The target is a glutaredoxin from Erysipelothrix, a member of a family of small redox proteins. The binder, an antibody Fv, sat on a mostly helical patch and its adjoining loops.

Target sequence: MTKIMMLTQDNCPKCMALKNYLELGLRNKYAEHIEVVKREDDPERFKSIALEHGIMATPVLIGGGEVLVDTNPSKVNAFFEKII

Starting binder: VH: EVQLVESGGGLVQPGGSLRLSCAASEFTISSYDMSWVRQAPGKGLEWVSVILSAGNTYYADSVKGRFTISRDSSKNTLYLQMNSLRAEDTAVYYCARLLGHLGAEYWGQGTLVTVSS VL: DIQMTQPPSPLFASVGDRVTITCRASQSVYDQLAWYQQKPGKAPKLLIYKADTLQSGVPSRFSGSGSETEFTLTISSLQPDDFATYYCQQYLLLPWTFGQGTKVEIK

Predicted complex (target, then binder):
């Protein structure tokens, strides 16, 4: 099963918007494919992944050799359709 | 044609309870995301609650803990249980079928709830 | 919460006018915005979703534009049936929120 990492953190309006879109807009279609890496829960793993991919802000979707930084709904749809 | 008919509104004292119903026709209610939206007299629209086809529920902060959205597939009916009612809950309550996440495409005609001493 | 702001009501116009109603979001909602029309005593009617997509059955004189924080509903030539109140609504972030409404009244 192809896995997508979602880097996220607290006090992040765009992170909440992405979460809401995945749940409500995409109706949890991809929930089984997503591993959430939250800065507050696993700071060392979060930092390692962020450094590896040059991540400067959250949220971010990473998978299939792709990194999506601009997580607007249209690009999120395209990202999952390409990789899954 | 798709129709939504709300009922159960009325006059109730603060602290009281009401259950609103929304009878759906021409579609299976559990196959769609369904929402309650309210409008205080002379005021704008306020989202209240949504139940997704999968059963997940979400609420506006102003009603969280007091209102419960639910449905009964055998009666093809959406419900809003309203407890601990306050004067600011006075509104026309609309049920709506959502166009996925893109907005509310079908609306009922609303039922008036008045919370007053 | 994302606040949606519409200009003060009413907006006075005559039949035939080009009417423009604006809506401003307190933070980006991308294109996740709908417009509704509501007449007195009636339920709202969906006009536009995804900022610029016309709902089936809505007259082509209605159009939407904008993205991020600034949105516009345009009625290219106002008809008598168009005197109503118009609401914008974002559906990106819970709680979903509406603007206060802009009432279009006869001049």
């Amino acid at each position: 099963m192809t896995k997508i990492m979602m880097l996220t953190q607290d006090n992040c309006p765009k992170c909440m918007a992405l979460k809401n879109y995945l749940e409500l807009g995409l109706r949890n279609k991809y929930a089984e494919h997503i591993e959430v890496v939250k800065r507050e829960d696993d700071p060392e793993r979060f930092k390692s992944i962020a450094l590896e991919h040059g991540i400067m802000a959250t949220p971010v979707l990473i998978g299939g050799g792709e990194v999506l930084v601009d997580t607007n709904p249209s690009k999120v749809n395209a990202f999952f359709e390409k990789i899954i | 044609e798709v129709q939504l008919v709300e009922s159960g509104g009325g006059l109730v004292q603060p602290g009281g309870s009401l259950r609103l119903s929304c009878a759906a026709s021409e579609f299976t209610i559990s196959s769609y995301d369904m929402s309650w939206v309210r409008q205080a007299p002379g005021k704008g629209l306020e989202w209240v609650s949504v139940i997704l086809s999968a059963g997940n529920t979400y609420y506006a902060d102003s009603v969280k803990g007091r209102f419960t959205i639910s449905r009964d597939s055998s009666k093809n009916t959406l419900y809003l249980q309203m407890n601990s009612l306050r004067a600011e809950d006075t509104a026309v309550y609309y049920c709506a079928r959502l166009l996925g996440h893109l907005g509310a495409e079908y609306w009922g005609q609303g039922t008036l709830v008045t919370v007053s001493s | 919460d994302i606040q949606m702001t519409q200009p003060p009501s009413p907006l006075f116009a005559s039949v035939g006018d080009r009417v423009t109603i604006t809506c401003r979001a307190s933070q980006s909602v991308y294109d996740q915005l709908a417009w509704y029309q509501q007449k007195p005593g009636k339920a709202p009617k969906l006009l536009i979703y995804k900022a610029d997509t016309l709902q089936s059955g809505v007259p082509s004189r209605f159009s939407g534009s904008g993205s991020e924080t600034e949105f516009t509903l345009t009625i290219s030539s106002l008809q008598p049936d168009d005197f109503a109140t118009y609401y914008c609504q974002q559906y990106l972030l819970l709680p979903w929120t509406f603007g206060q409404g802009t009432k279009v009244e006869i001049k």

The site comprised helical P13, K14, M16, A17, N20, Y21, E23, L24, G25 and P73, with R27, T71 and N72 in loops. Binder residues are marked HC (heavy chain) or LC (light chain), and unmarked residues are the target's. Numbering is sequential along each chain. All structures and binding effects here were computed, and only experiments could confirm them. Each design was built on, and compared with, the best so far, called the baseline.

The first design combined HC G100R, LC T53E and LC L93I. LC L93 had packed against M16 and A17, while the other two had no stable contact. Once these edits were in the sequence, predicted affinity was far higher, and they entered the baseline. HC R100 grazed G25 and R27, LC I93 kept A17, and LC E53 made no lasting contact. HC L102 gained packing on L24, while HC S53 lost its hydrogen bond to R27 and HC H101 left Y21 and G25. CDR-H3 may have settled more favorably, but no single edit could be credited.

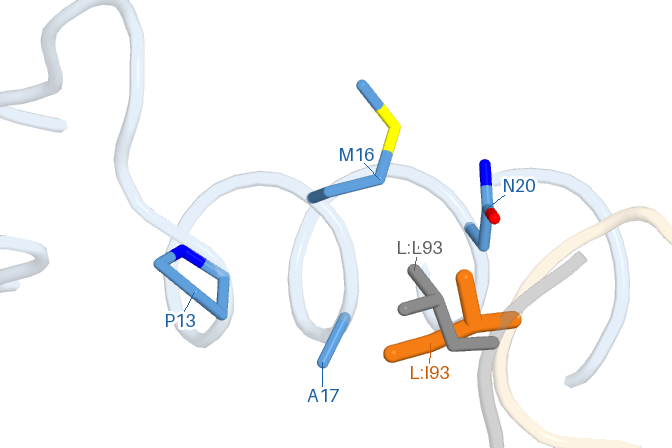
LC L93I near P13, M16, A17 and N20, with the old side chain gray, the new one orange and target residues blue. In every panel, a dashed line is a polar contact in that particular model; the text counts only contacts that most of the models share.

Next came HC R100N, LC Y30F and LC W96M. The old residues had, respectively, brushed G25 and R27, rested on N72 and P73, and packed against L24. Incorporating the edits was predicted to reduce affinity sharply. No reliable pose emerged, though losing the broad tryptophan ring beside L24 was one plausible cost.

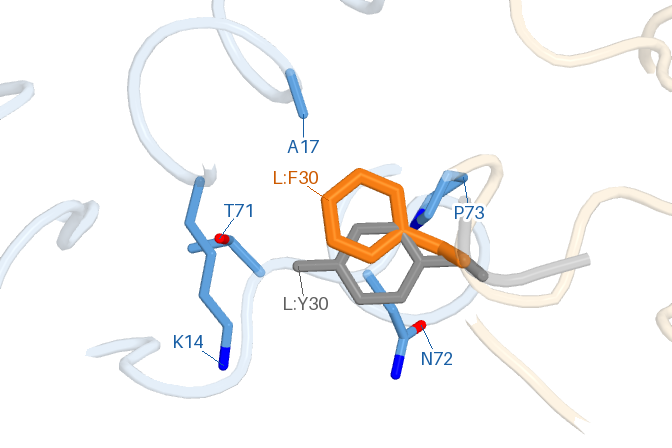
LC Y30F with K14, A17, T71, N72 and P73.

HC L99M changed a CDR-H3 leucine that only skimmed R27. After this edit, computed affinity was higher, and the design became the baseline. The backbone of HC M99 hydrogen-bonded to R27, and HC L102 now packed on R27 too. Because the bond came from the backbone, the flexible methionine probably helped indirectly, by letting the loop settle.

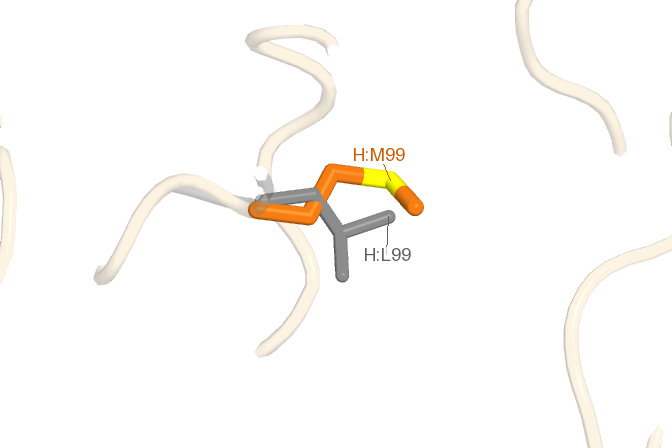
HC L99M, with no target residue close enough to be drawn.

HC L52Y put a phenol ring in CDR-H2, where leucine had lightly touched E23 and L24. This variant's predicted affinity was far below the baseline's. Its pose was uncertain, leaving open whether the ring's bulk or its polar hydroxyl was responsible.

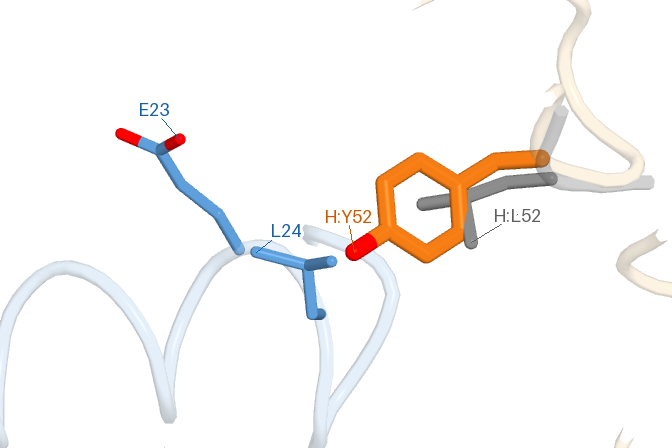
HC L52Y overlaid on the baseline pose, beside E23 and L24.

HC Y58D replaced a tyrosine that hydrogen-bonded to E23 and packed on L24. Binding was evaluated for this edit, which hurt it badly in the model. The aspartate held no stable contact, LC L94 stopped packing on N20, and HC R100 lay close to the like-charged R27. A short acidic side chain probably could not cover L24 and would be repelled by E23.

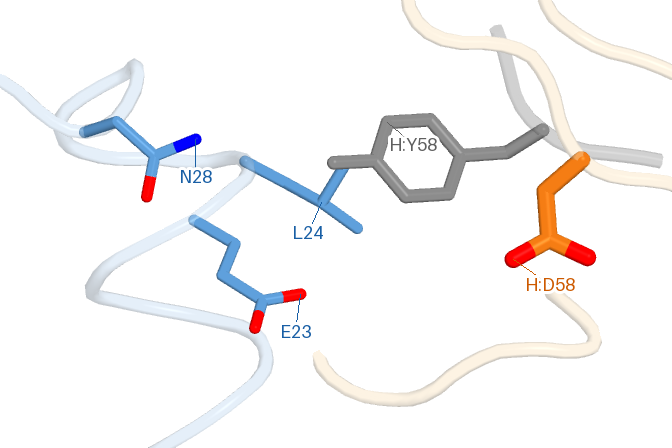
HC Y58D with E23, L24 and N28.

Another design joined HC R100N, HC L102D and LC Y30F. In this baseline, HC R100 bonded to R27 through its backbone, HC L102 packed on L24 and R27, and LC Y30 lay on N72 and P73. With these edits, binding was expected to decrease greatly. The pose shifted: HC N100 hydrogen-bonded to K29, HC D102 lost contact, HC M99 released R27, and LC L94 released N20. LC F30 kept the tyrosine's contacts, so suspicion fell on the heavy-chain edits, particularly the charge introduced beside hydrophobic L24.

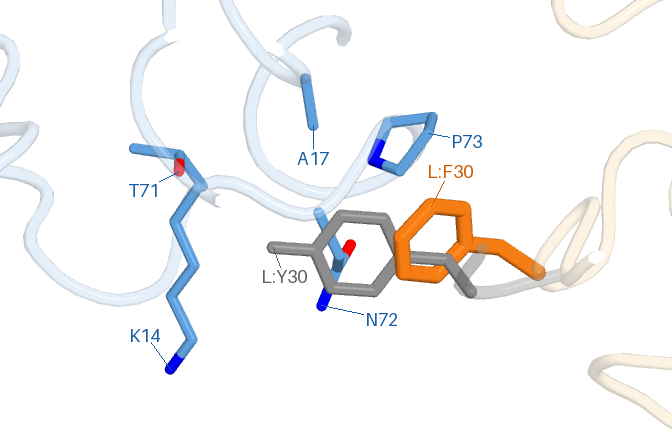
LC Y30F alongside K14, A17, T71, N72 and P73.

HC Y58H revisited the tyrosine that contacted E23 and L24. Once histidine was in place, predicted affinity was essentially unchanged, and the baseline stayed. HC H58 packed against and hydrogen-bonded to E23, and HC N56 bonded to it too, but HC M99 and HC L102 lost R27. A polar ring seemed an adequate partner for the glutamate, with gains and losses roughly cancelling.

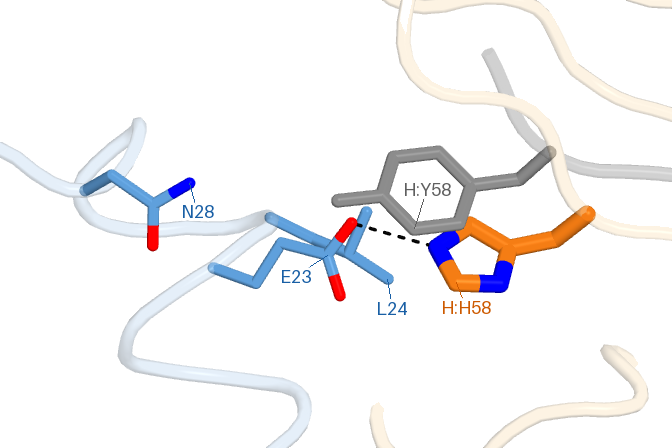
HC Y58H with E23, L24 and N28.

HC R100N, LC Y30G and LC I93N altered the residues contacting R27, the N72–P73 pair and A17, respectively. Incorporating them cut predicted affinity steeply, and the complex could not be modelled with confidence. Removing a ring and making a nonpolar contact polar may have weakened the light chain's hold.

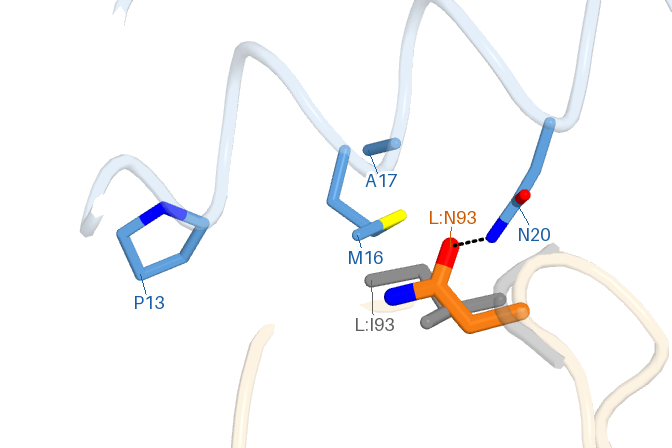
LC I93N near P13, M16, A17 and N20.

HC Y58N, HC L102F and LC L94I changed three residues that packed on L24. HC Y58 also bonded to E23, HC L102 touched R27, and LC L94 met N20 through packing and a backbone hydrogen bond. After these edits, computed affinity was about the same, and none was kept. HC N58 only grazed E23 and L24, while HC F102 spanned L24, G25 and R27. LC I94 retained the backbone bond and L24, but HC M99 lost its bond to R27. Wider coverage by phenylalanine may have offset the losses.

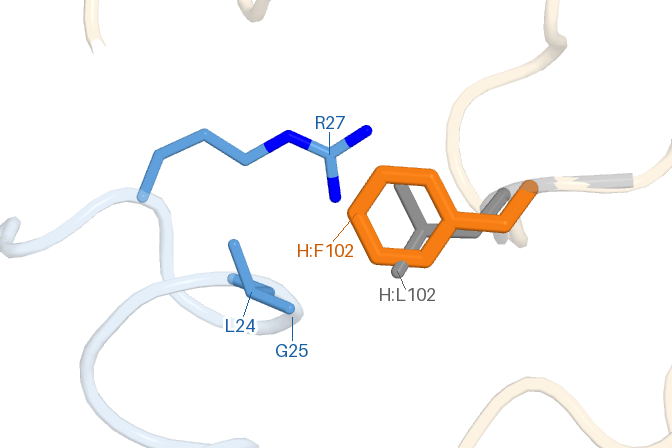
HC L102F with L24, G25 and R27.

The next design made HC Y58G, LC Y30F and LC L92S, at residues touching E23 and L24, N72 and P73, and A17, in that order. Its predicted affinity was much lower than the baseline's. No dependable pose was found, but glycine and serine would offer little of the former packing surface.

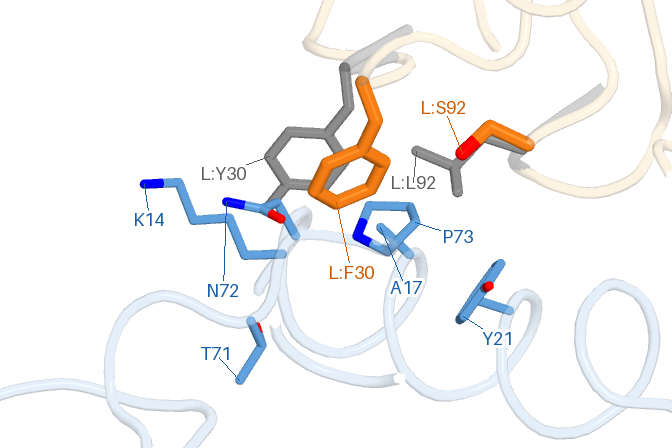
LC Y30F and LC L92S overlaid on the baseline pose, near A17, Y21, N72 and P73.

HC R100K, LC L92F and LC L94K replaced the arginine bonded to R27, the leucine on A17, and the leucine on N20 and L24. When binding was computed, the combination hurt it severely. With the pose unresolved, a lysine charge beside L24 and crowding near A17 were only possible explanations.

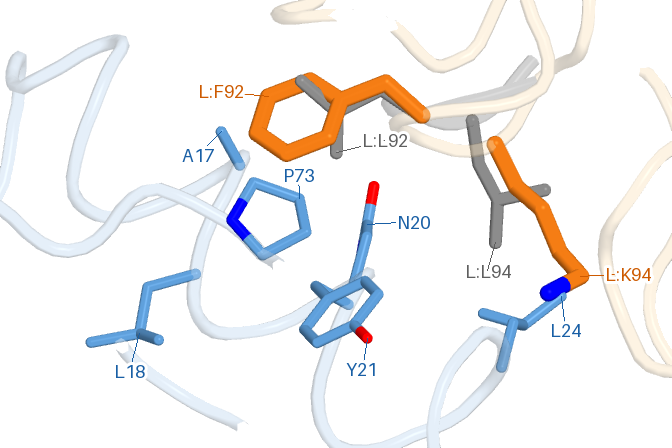
LC L94K and LC L92F overlaid on the baseline pose, near A17, N20, Y21 and L24.

HC V50M, HC L102M and LC L94M placed methionines around L24. HC V50 had barely reached it, while the two leucines packed on it and also contacted R27 and N20, respectively. Binding of this variant was expected to decrease. All three methionines packed on L24 and HC Y58 gained packing on E23, but LC W96 lost L24 and LC M94 held N20 only by its backbone. The long, flexible chains may have crowded out the tryptophan.

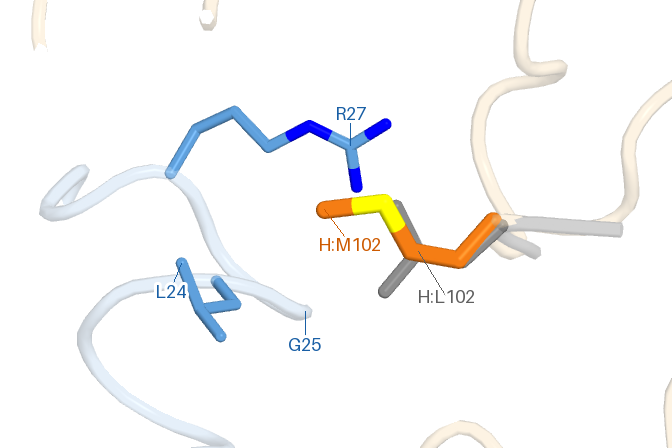
HC L102M with L24, G25 and R27.

HC L102M returned alongside LC Q27D and LC L92K. The original residues had packed on L24 and R27, brushed P13, and packed on A17, respectively. With these edits in the sequence, predicted affinity was far lower. The pose was too uncertain to interpret, although lysine would be a poor chemical match for the methyl group of A17.

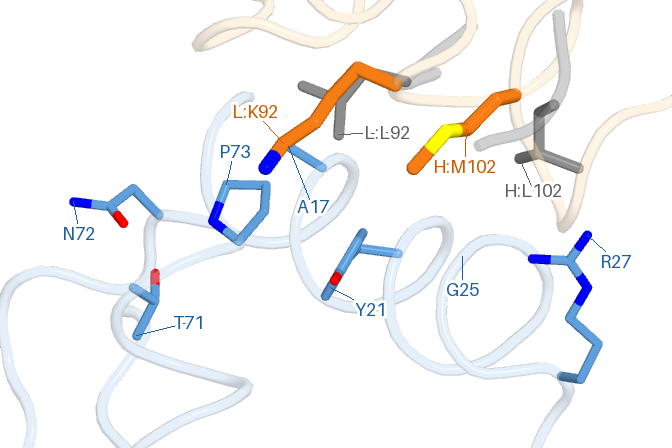
LC L92K and HC L102M overlaid on the baseline pose, near A17, Y21, G25 and R27.

HC R100Q, HC L102Q and LC I93F changed the arginine bonded to R27, the leucine on L24 and R27, and the isoleucine on A17. Incorporating them reduced computed affinity. HC Q100 only skimmed G25 and R27, HC Q102 hydrogen-bonded to the L24 backbone, and LC F93 covered M16 and A17. LC Q32 gained Y21, and the backbone bond to N20 passed from LC L94 to LC L92. The new contacts apparently did not repay the lost packing and weaker hold on R27.

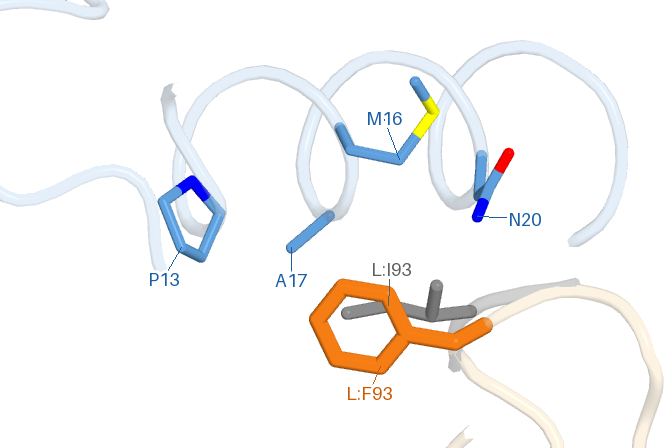
LC I93F near P13, M16, A17 and N20.

HC Y58P, LC Y30F and LC L92N targeted the contacts with E23 and L24, N72 and P73, and A17, respectively. After these edits, predicted affinity was much lower, with no trustworthy pose. Proline could not donate a hydrogen bond to E23 and might also have distorted the local backbone.

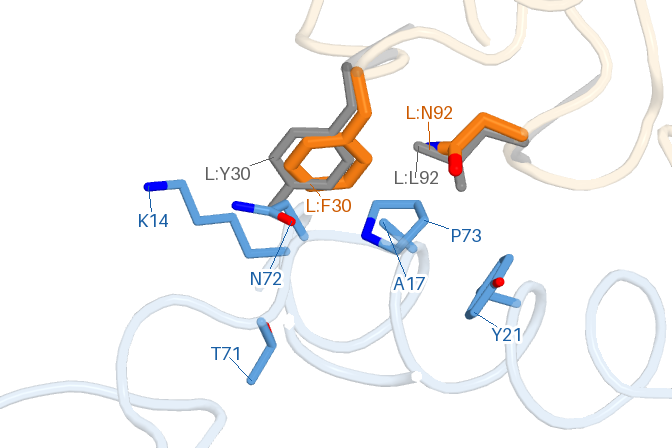
LC Y30F and LC L92N overlaid on the baseline pose, near A17, Y21, N72 and P73.

Another design combined HC L52F, HC G103P and LC L94V. HC L52 had grazed E23 and L24, HC G103 had no stable contact, and LC L94 had held N20 and L24. Its predicted affinity exceeded the baseline's, and all three edits were carried forward. HC F52 packed on L24 and R27, HC P103 remained out of contact, and LC V94 kept just the backbone bond to N20. HC Y58 gained packing on E23 and LC I93 on N20, while HC M99 lost its bond to R27. The ring may have filled space and the proline stiffened CDR-H3. Tyrosine's earlier result at HC 52 could reflect its hydroxyl, though the accompanying edits clouded that comparison.

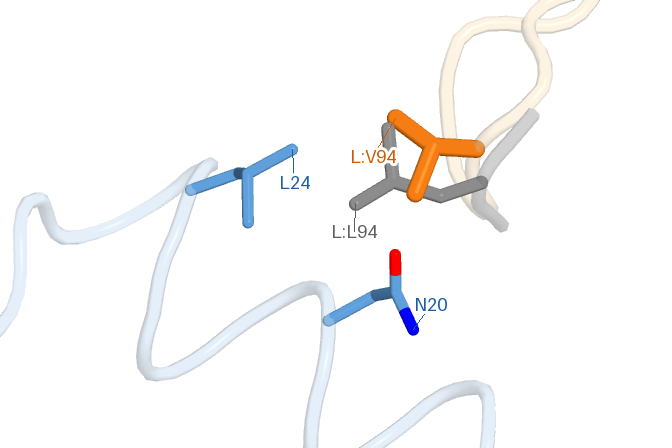
LC L94V with N20 and L24.

HC D33L, LC Y30G and LC I93F replaced an aspartate salt-bridged to R27, the tyrosine on N72 and P73, and an isoleucine now touching M16, A17 and N20. Binding was evaluated for the set and was predicted to suffer greatly. No credible pose resulted. Losing both the charge pair and the ring likely weakened opposite ends of the interface.

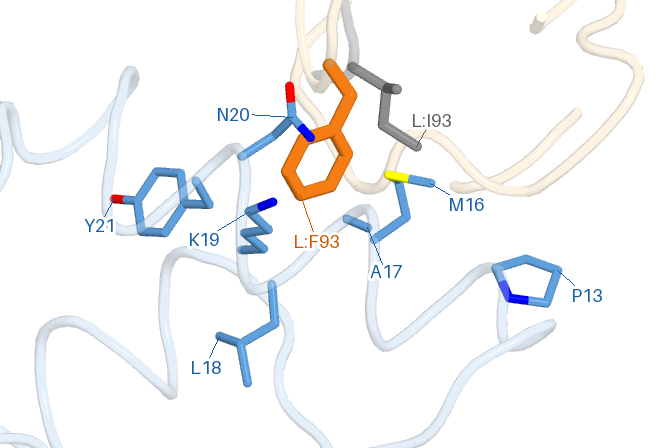
LC I93F overlaid on the baseline pose, near P13, M16, A17 and N20.

The best design overall carried HC L52F, HC L99M, HC G100R, HC G103P, LC T53E, LC L93I and LC L94V. Its interface was confidently modelled, and its predicted binding was far better than the starting binder's.

Final binder: VH: EVQLVESGGGLVQPGGSLRLSCAASEFTISSYDMSWVRQAPGKGLEWVSVIFSAGNTYYADSVKGRFTISRDSSKNTLYLQMNSLRAEDTAVYYCARLMRHLPAEYWGQGTLVTVSS VL: DIQMTQPPSPLFASVGDRVTITCRASQSVYDQLAWYQQKPGKAPKLLIYKADELQSGVPSRFSGSGSETEFTLTISSLQPDDFATYYCQQYLIVPWTFGQGTKVEIK

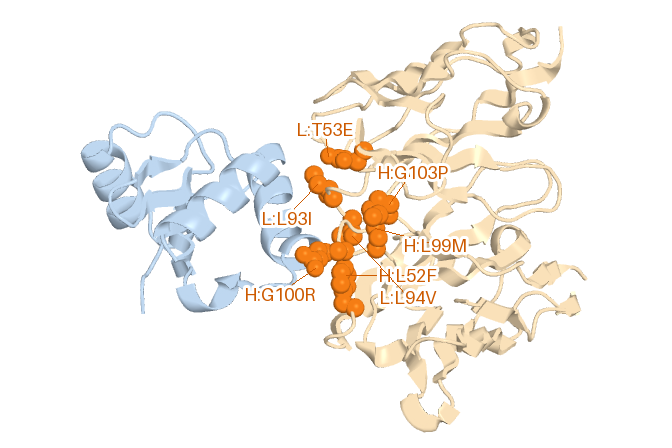
The final complex, with the target pale blue, the binder pale orange and side chains that differ from the start as orange spheres.

The predictions favored a hydrophobic enclosure for L24, formed by HC F52, HC Y58, HC L102 and LC W96. R27 was served by an acidic partner at HC 33 and a backbone hydrogen bond from HC R100, with methionine preferred to leucine at HC 99. E23 suited a hydrogen-bonding ring at HC 58, either tyrosine or histidine. On the light chain, the models favored aliphatic side chains at LC 92 and LC 93 over A17, a backbone bond from LC 94 to N20, and an aromatic ring at LC 30 against N72 and P73, with LC Q32 alongside.

The clearest things to avoid, each tested alone, were aspartate at HC 58 and tyrosine at HC 52. The predictions also disfavored charged or polar replacements at the nonpolar contacts with L24 and A17, several methionines around L24, and replacing HC R100, although those lessons came from combined edits and were less certain.